A minibinder against the PTS nitrogen regulatory IIA subunit

The binder covers a mixed surface on the PTS nitrogen regulatory IIA subunit of Pseudomonadota. Leucines and alanines from helices and loops offer nonpolar contact, while arginines and an aspartate offer charge.

Target sequence: MSTLSRHLANEDILLNLQAASKKCLFEAIGQHMEKTHRVAHESVTAALHRRELAASTALGNGVAVPHARVIGLNNIRVLYVRPIVPMMSYAADGHPVTDIVVLLVPAPATQEHLDVLAHVASLFSEPGFRTALRACLNPADVLRLFERWPH

Starting binder, 86 residues: MKDIRVPYLDFLLVAYDIDEEDDYYIVSVKLYRAGKPVIFITVYVDKDDLDIFFLELSEDVSPSDFLIIHGMAELLVDEVMEERRR

In silico complex, binder last:
């Protein structure tokens, strides 16, 4: 069980998400967090937006890692999001974003926040991981991939 | 101020100065990496919510390194602000 997969639940794997812009994406994430985890959607949306304004969270190669400290959150939450249409508005290197890993951490942040960020960066540096992830067709396959990938 | 240090992996951030402006703080930071020159980082912190609203590096780093460095800077800022309250 990896550090990242400990915080990723099946319900937080959002395939085919409708999001035309970063704003729409963050709103959808906020609505999901309120519906599923009872975290005020405004807190999530505002935190992600402020973090993204400070510096882009795009990693290149079609990957972005929006992340923020969220007041009212009790535990680290990781989401995997695949937008229906790859997002050019999030691109760092001309490759539209197809894979979005959202990291929401309680305030105040801890060293575990760094461990999750480093784990995401390591996984997505591997072309084999990106290819295998994009081939997953349902949340269970995504979760198994994160659980079983060697690191 | 005394130096505030956050080590992680082969990175070390050291805050060595803080300046106070009307609406924000400026934290002066050095980034040490094994076998590489020091990078100077300027961290701009909003006074109201203590979030980083801008982070400027003297040299570029990879997006994945920047992700980690920004996270380290958040922990560093929290510690710097706690020290100021003492």

The binder lays its helix across this surface, with L67 against target L59, V65, H67 and L117, and L75 against target A109, T110 and L114. Binder D49, D51 and D78 form salt bridges with the target's arginines, and Y8 hydrogen-bonds to the target at L114 and D115.

Every structure and every reported effect here comes from computational prediction rather than measurement. Each candidate carries mutations in the binder and is compared with the reference, the best design so far.

1. L75Q is predicted to destabilize the complex with the target. In the binder's helix, leucine rests against target A109, T110 and L114, whereas glutamine gives up these contacts for a hydrogen bond to target Q111. That bond apparently does not repay the lost packing, and the starting design remains the reference.

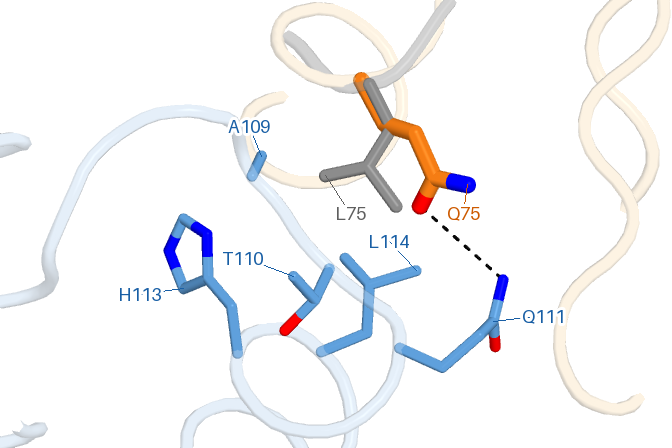
L75Q near target A109, T110, Q111 and L114, with the old side chain gray, the new one orange and target residues blue. Throughout, dashed lines are the polar contacts of just the one model drawn; only those that persist from model to model count as bonds in the text.

2. Carrying D78E, the binder is expected to attach to the target with about equal firmness. The longer acid, further along the helix, keeps the salt bridge to target R69 and also reaches target P108. The charge pairing seems to accommodate either length, and the mutation is not kept.

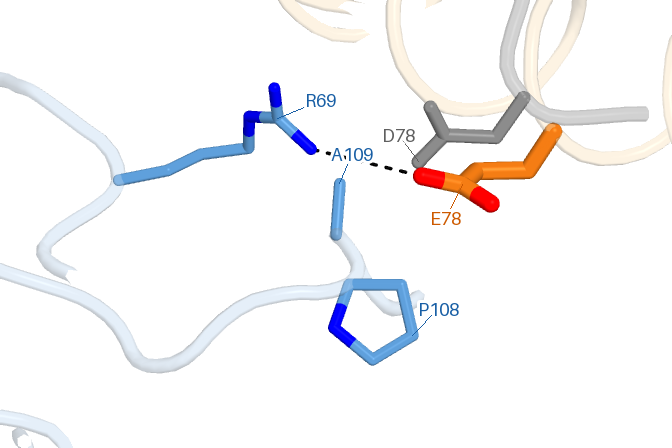
D78E beside target R69, P108 and A109.

3. If the binder takes on L50M+H70F+E74R, its predicted engagement with the target is roughly preserved. Loop position 50 only grazes target R69 with either side chain. In the helix, F70 adds target A54 to the histidine's contact with target R51. Binder R74 lies against target R69 and H113, bringing positive charges together, and binder L67 loses target H67. Gains and losses may cancel, and the reference stands.

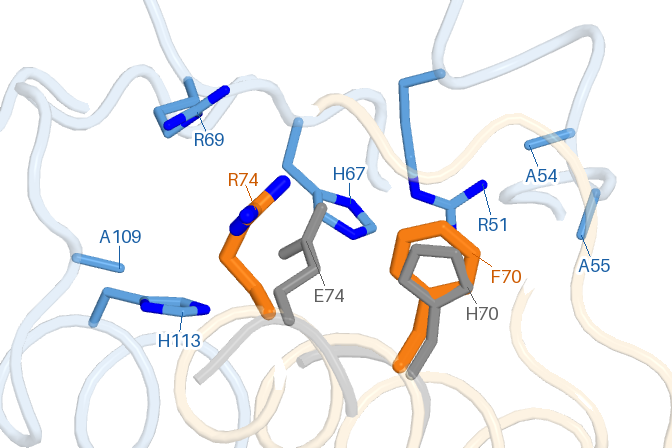
H70F and E74R with target R51, A54, R69 and H113.

4. Consider H70F alone, which is predicted to improve binding. Histidine meets only target R51, while phenylalanine spreads across target R51, A54 and A55. A larger, nonpolar ring plausibly suits the alanine methyl groups and the hydrocarbon stem of the arginine. The result suggests that the accompanying mutations in candidate 3 offset this benefit. H70F enters the reference.

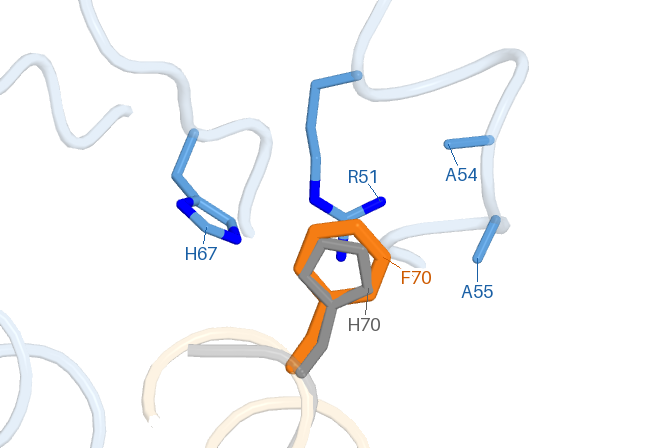
H70F beside target R51, A54 and A55.

5. In predicted binding, the F53I+F70L+E74K variant is severely impaired. In the reference, strand residue F53 brushes target A54, F70 covers target R51, A54 and A55, and E74 sits lightly by target R69, A109 and H113. The variant cannot be placed reliably on the target, so its contacts offer no explanation. Losing the ring at 70 and putting lysine near an arginine are both possible causes. All three mutations are discarded.

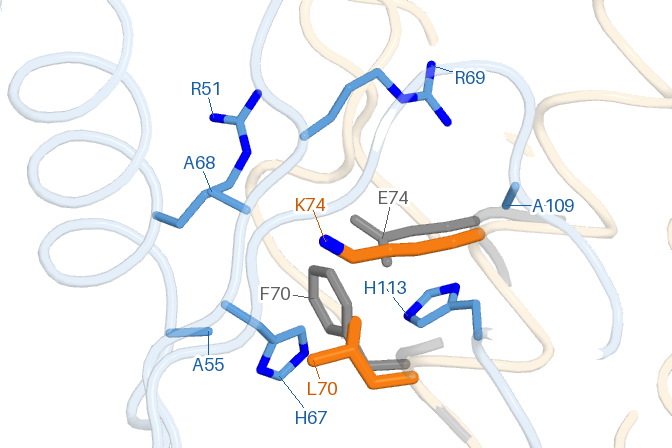
E74K and F70L with target R51, A55, R69 and H113.

6. F66E+F70H+D78E destabilizes the modelled complex. Helix residue F66 lies against target A55, which glutamate scarcely reaches, and histidine at 70 retreats to target R51 alone. Binder E78 keeps the bridge to target R69 and meets P108, but lacks the hydrogen bond that D78 makes to the target's A109 backbone in this reference. Given candidates 2 and 4, uncovering the alanines is the likelier cost. The reference is unchanged.

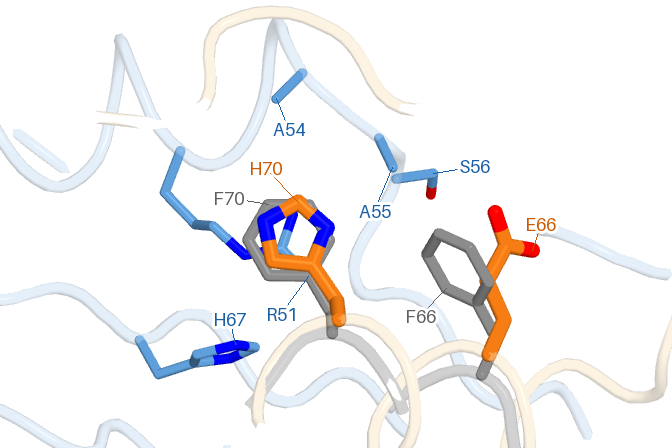
F70H and F66E beside target R51, A54 and A55.

7. Carrying L75H, the binder is expected to hold the target less firmly. Leucine's contacts with target A109, T110 and L114 shrink to a faint touch on A109. The flat, polar ring seems unable to follow this patch, leaving it uncovered much as glutamine does. Leucine stays.

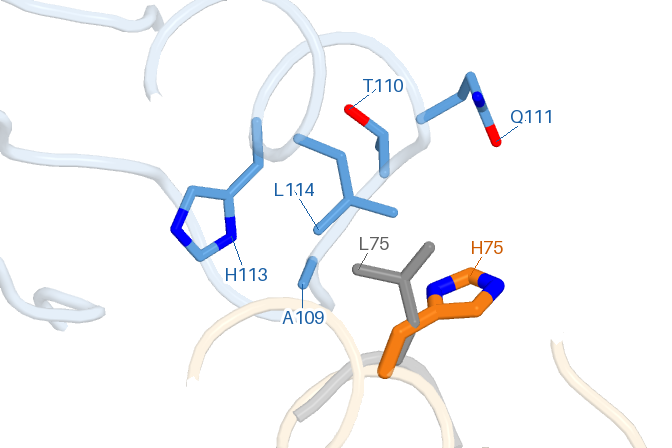
L75H near target A109, T110 and L114.

8. With D51E+F54R+G71M, predicted engagement with the target is enhanced. In the helix, G71 has no side chain and hardly meets target L114 and L117, whereas methionine lies against both and reaches target H67 and H113. Binder L67 also gains target T57. Loop residue E51 keeps the bridge to target R69 but loses that to R50, and strand position 54 remains marginal to target A54. Filling the space over the leucines is the most plausible benefit, although no candidate tests G71M alone. All three mutations join the reference.

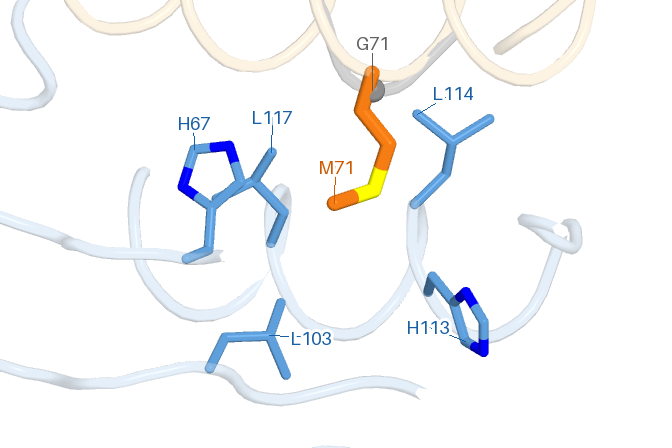
G71M among target H67, H113, L114 and L117.

9. Consider F53R+L67M+M71L, which worsens computed binding. In place of a phenylalanine that skims target A54, binder R53 presses against target R50, a like charge. Binder M67 retains the leucine's partners and adds target H67, while L71 loses that histidine but keeps target H113, L114 and L117. Binder E74 gains a bridge to target R69. Repulsion or a poorer fit at 71 could be responsible, and the set is dropped.

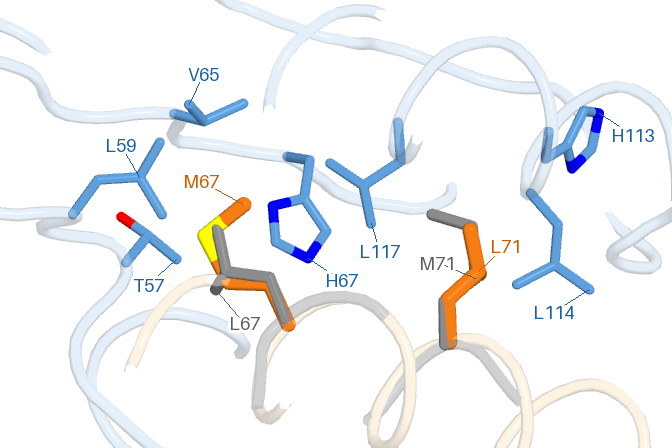
L67M and M71L with target L59, V65, H67, L114 and L117.

10. The E51A+R54K+F70L variant is greatly impaired in predicted binding. Alanine at 51 forfeits the salt bridge to target R69 and merely brushes target R50. Leucine at 70 keeps target R51 but loses A54 and A55, while binder position 54 stays peripheral. The lost charge pair and reduced packing probably both matter, though their shares are unknown. The reference stands.

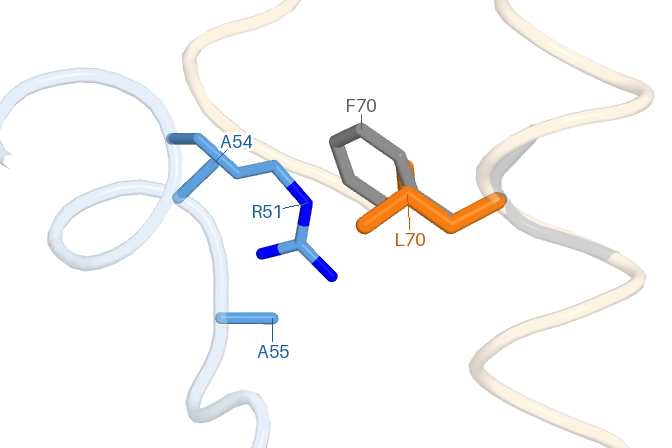
F70L beside target R51, A54 and A55.

11. D46F+D49N+F66M leaves the modelled complex about as stable as before. Strand position 46 makes no lasting target contact either way. Binder N49 loses the bridge to target R50, and M66 only skims target A55, where phenylalanine makes fuller contact. Elsewhere, binder E51 switches from target R69 to R50, E74 pairs with R69, and I68 gains target L117, while D78 loses its hydrogen bond to target A109. The neighbouring acids seem to compensate for the missing aspartate. Nothing is carried forward.

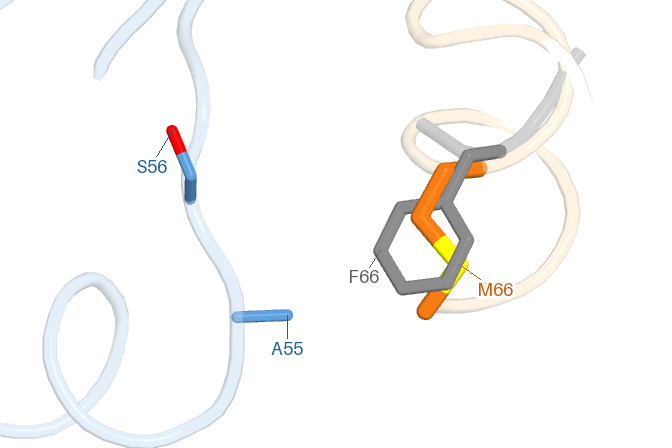
F66M beside target A55 and S56.

12. Carrying D46K+E74L+L75I, the binder is expected to attach about as firmly. Position 46 still has no regular target partner, and L74 only grazes target R69, against which glutamate rests, and A109. Isoleucine at 75 keeps target A109, T110 and L114, as befits a close relative of leucine. Binder L50 gains a backbone hydrogen bond to target R69, while D49 loses its bridge to target R50 and D78 its bond to target A109. These shifts appear to balance, and the reference is retained.

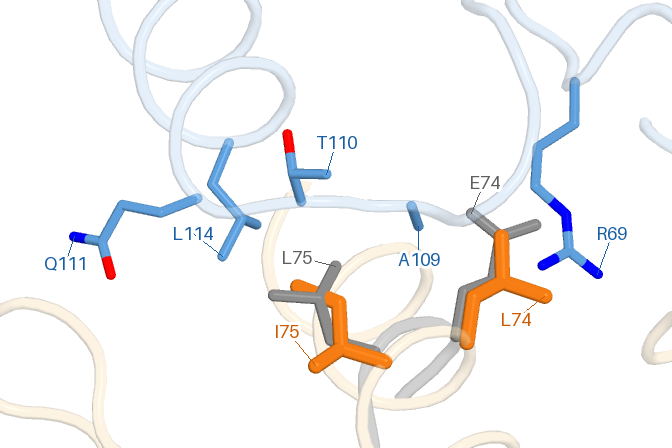
L75I and E74L with target R69, A109, T110 and L114.

13. If the binder takes on L75K, its modelled engagement is essentially preserved. Lysine loses target L114 but still lies along target A109 and T110, and binder E51 gains contact with target R50. Lysine's long hydrocarbon stem probably supplies packing that glutamine and histidine do not, and M71 now also covers target L114. Leucine is kept.

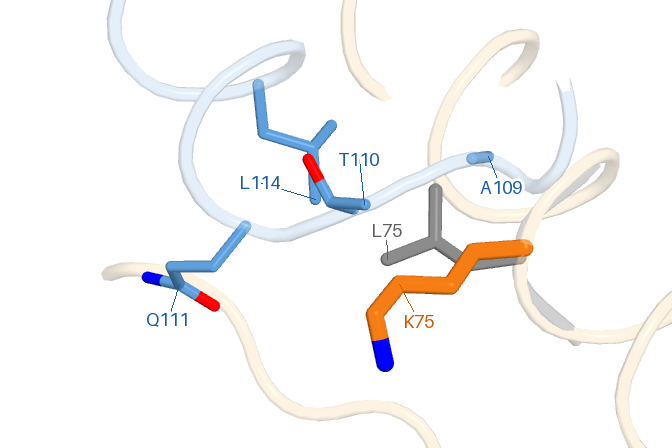
L75K near target A109, T110 and L114.

14. Consider F70Y+L75E+D78E, which is predicted to weaken binding. Tyrosine keeps the phenylalanine's contacts with target R51, A54 and A55. Binder E78 retains its links to target R69 and A109 and adds P108, and binder I52 gains a backbone hydrogen bond to target R50. Glutamate at 75, however, keeps only target A109, losing T110 and L114. That loss is the likeliest cause, though a cost from the tyrosine hydroxyl cannot be excluded. None is adopted.

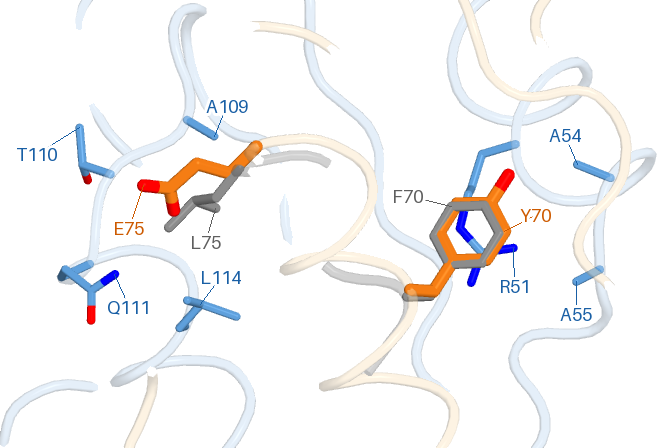
F70Y and L75E with target R51, A54, A55, A109, T110 and L114.

15. In predicted binding, the L55M variant is effectively unchanged. Neither side chain at this strand position makes persistent contact with the target, so exchanging one nonpolar residue for another presumably goes unnoticed at the interface. The reference stays.

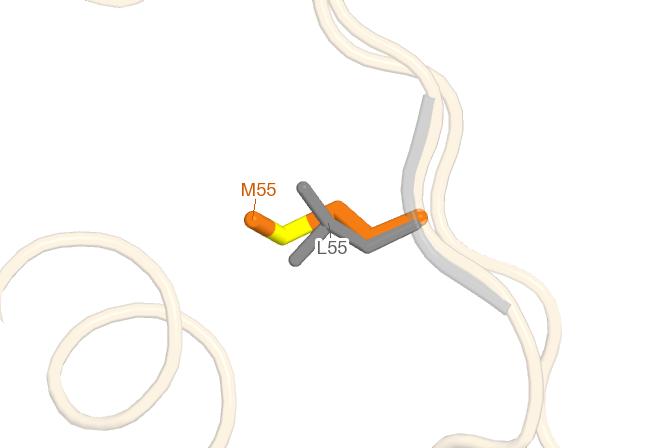
L55M, with no target residue close enough to be drawn.

16. M81I leaves the computed stability of the complex much the same. Although position 81 belongs to the binding helix, neither methionine nor isoleucine engages the target consistently, which probably explains the indifference. Methionine is retained.

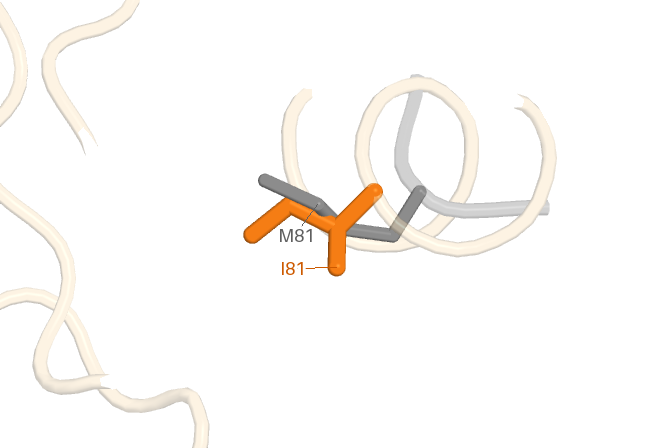
M81I, with no target residue near enough to be drawn.

17. Carrying D3G+E51D+F70H, the binder is expected to attach less firmly. Loop position 3 has no stable target contact, and D51 bridges target R50 as well as R69. Histidine at 70 again gives up target A54 and A55, and binder D78 loses its hydrogen bond to target A109. The restored bridge apparently cannot make up for the phenylalanine, in agreement with candidate 4. The reference stands.

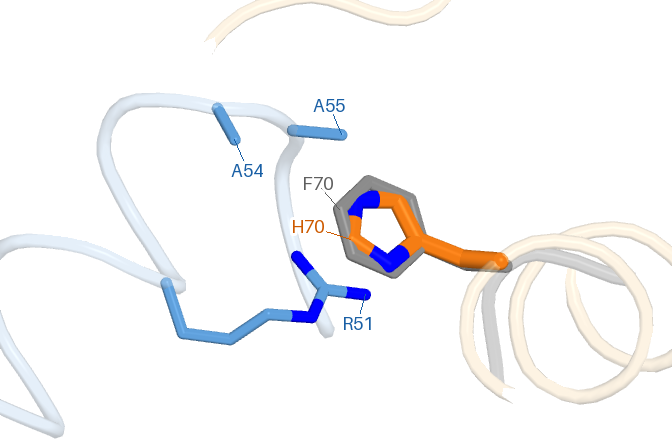
F70H beside target R51, A54 and A55.

The best design is candidate 8, which carries D51E+F54R+H70F+G71M relative to the start. Its predicted binding is far better than that of the starting design, and its interface is modelled with confidence.

Final sequence: MKDIRVPYLDFLLVAYDIDEEDDYYIVSVKLYRAGKPVIFITVYVDKDDLEIFRLELSEDVSPSDFLIIFMMAELLVDEVMEERRR

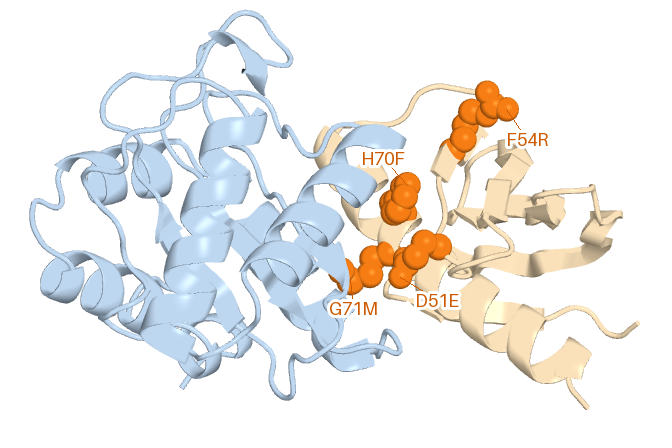
The final complex, with the target pale blue, the binder pale orange and side chains that differ from the start as orange spheres.

The predictions favor a nonpolar helix face bordered by acids. The clearest preference is phenylalanine at binder position 70, covering target R51, A54 and A55. Methionine at 71, over target H67, H113, L114 and L117, is also favored, though its support comes from combined mutations. Position 75 calls for a side chain that lies along target A109 and T110: leucine serves, and lysine and isoleucine appear tolerated. Binder L67 completes this face with P63, F66, I68 and M72, and Y8 adds hydrogen bonds, although of these only 66 and 67 are varied.

Around that face, acids at binder 49, 51 and 78 pair with target R50 and R69. Position 78 accepts aspartate or glutamate, and 49 seems dispensable when neighbouring acids take over. Binder positions 46, 55 and 81 offer no evident gain. The predictions disfavor histidine at 70 and glutamine or histidine at 75. On the weaker evidence of combined mutations, they also argue against leucine at 70, glutamate at 75, removing the acid at 51, and placing positive charges beside the target's arginines.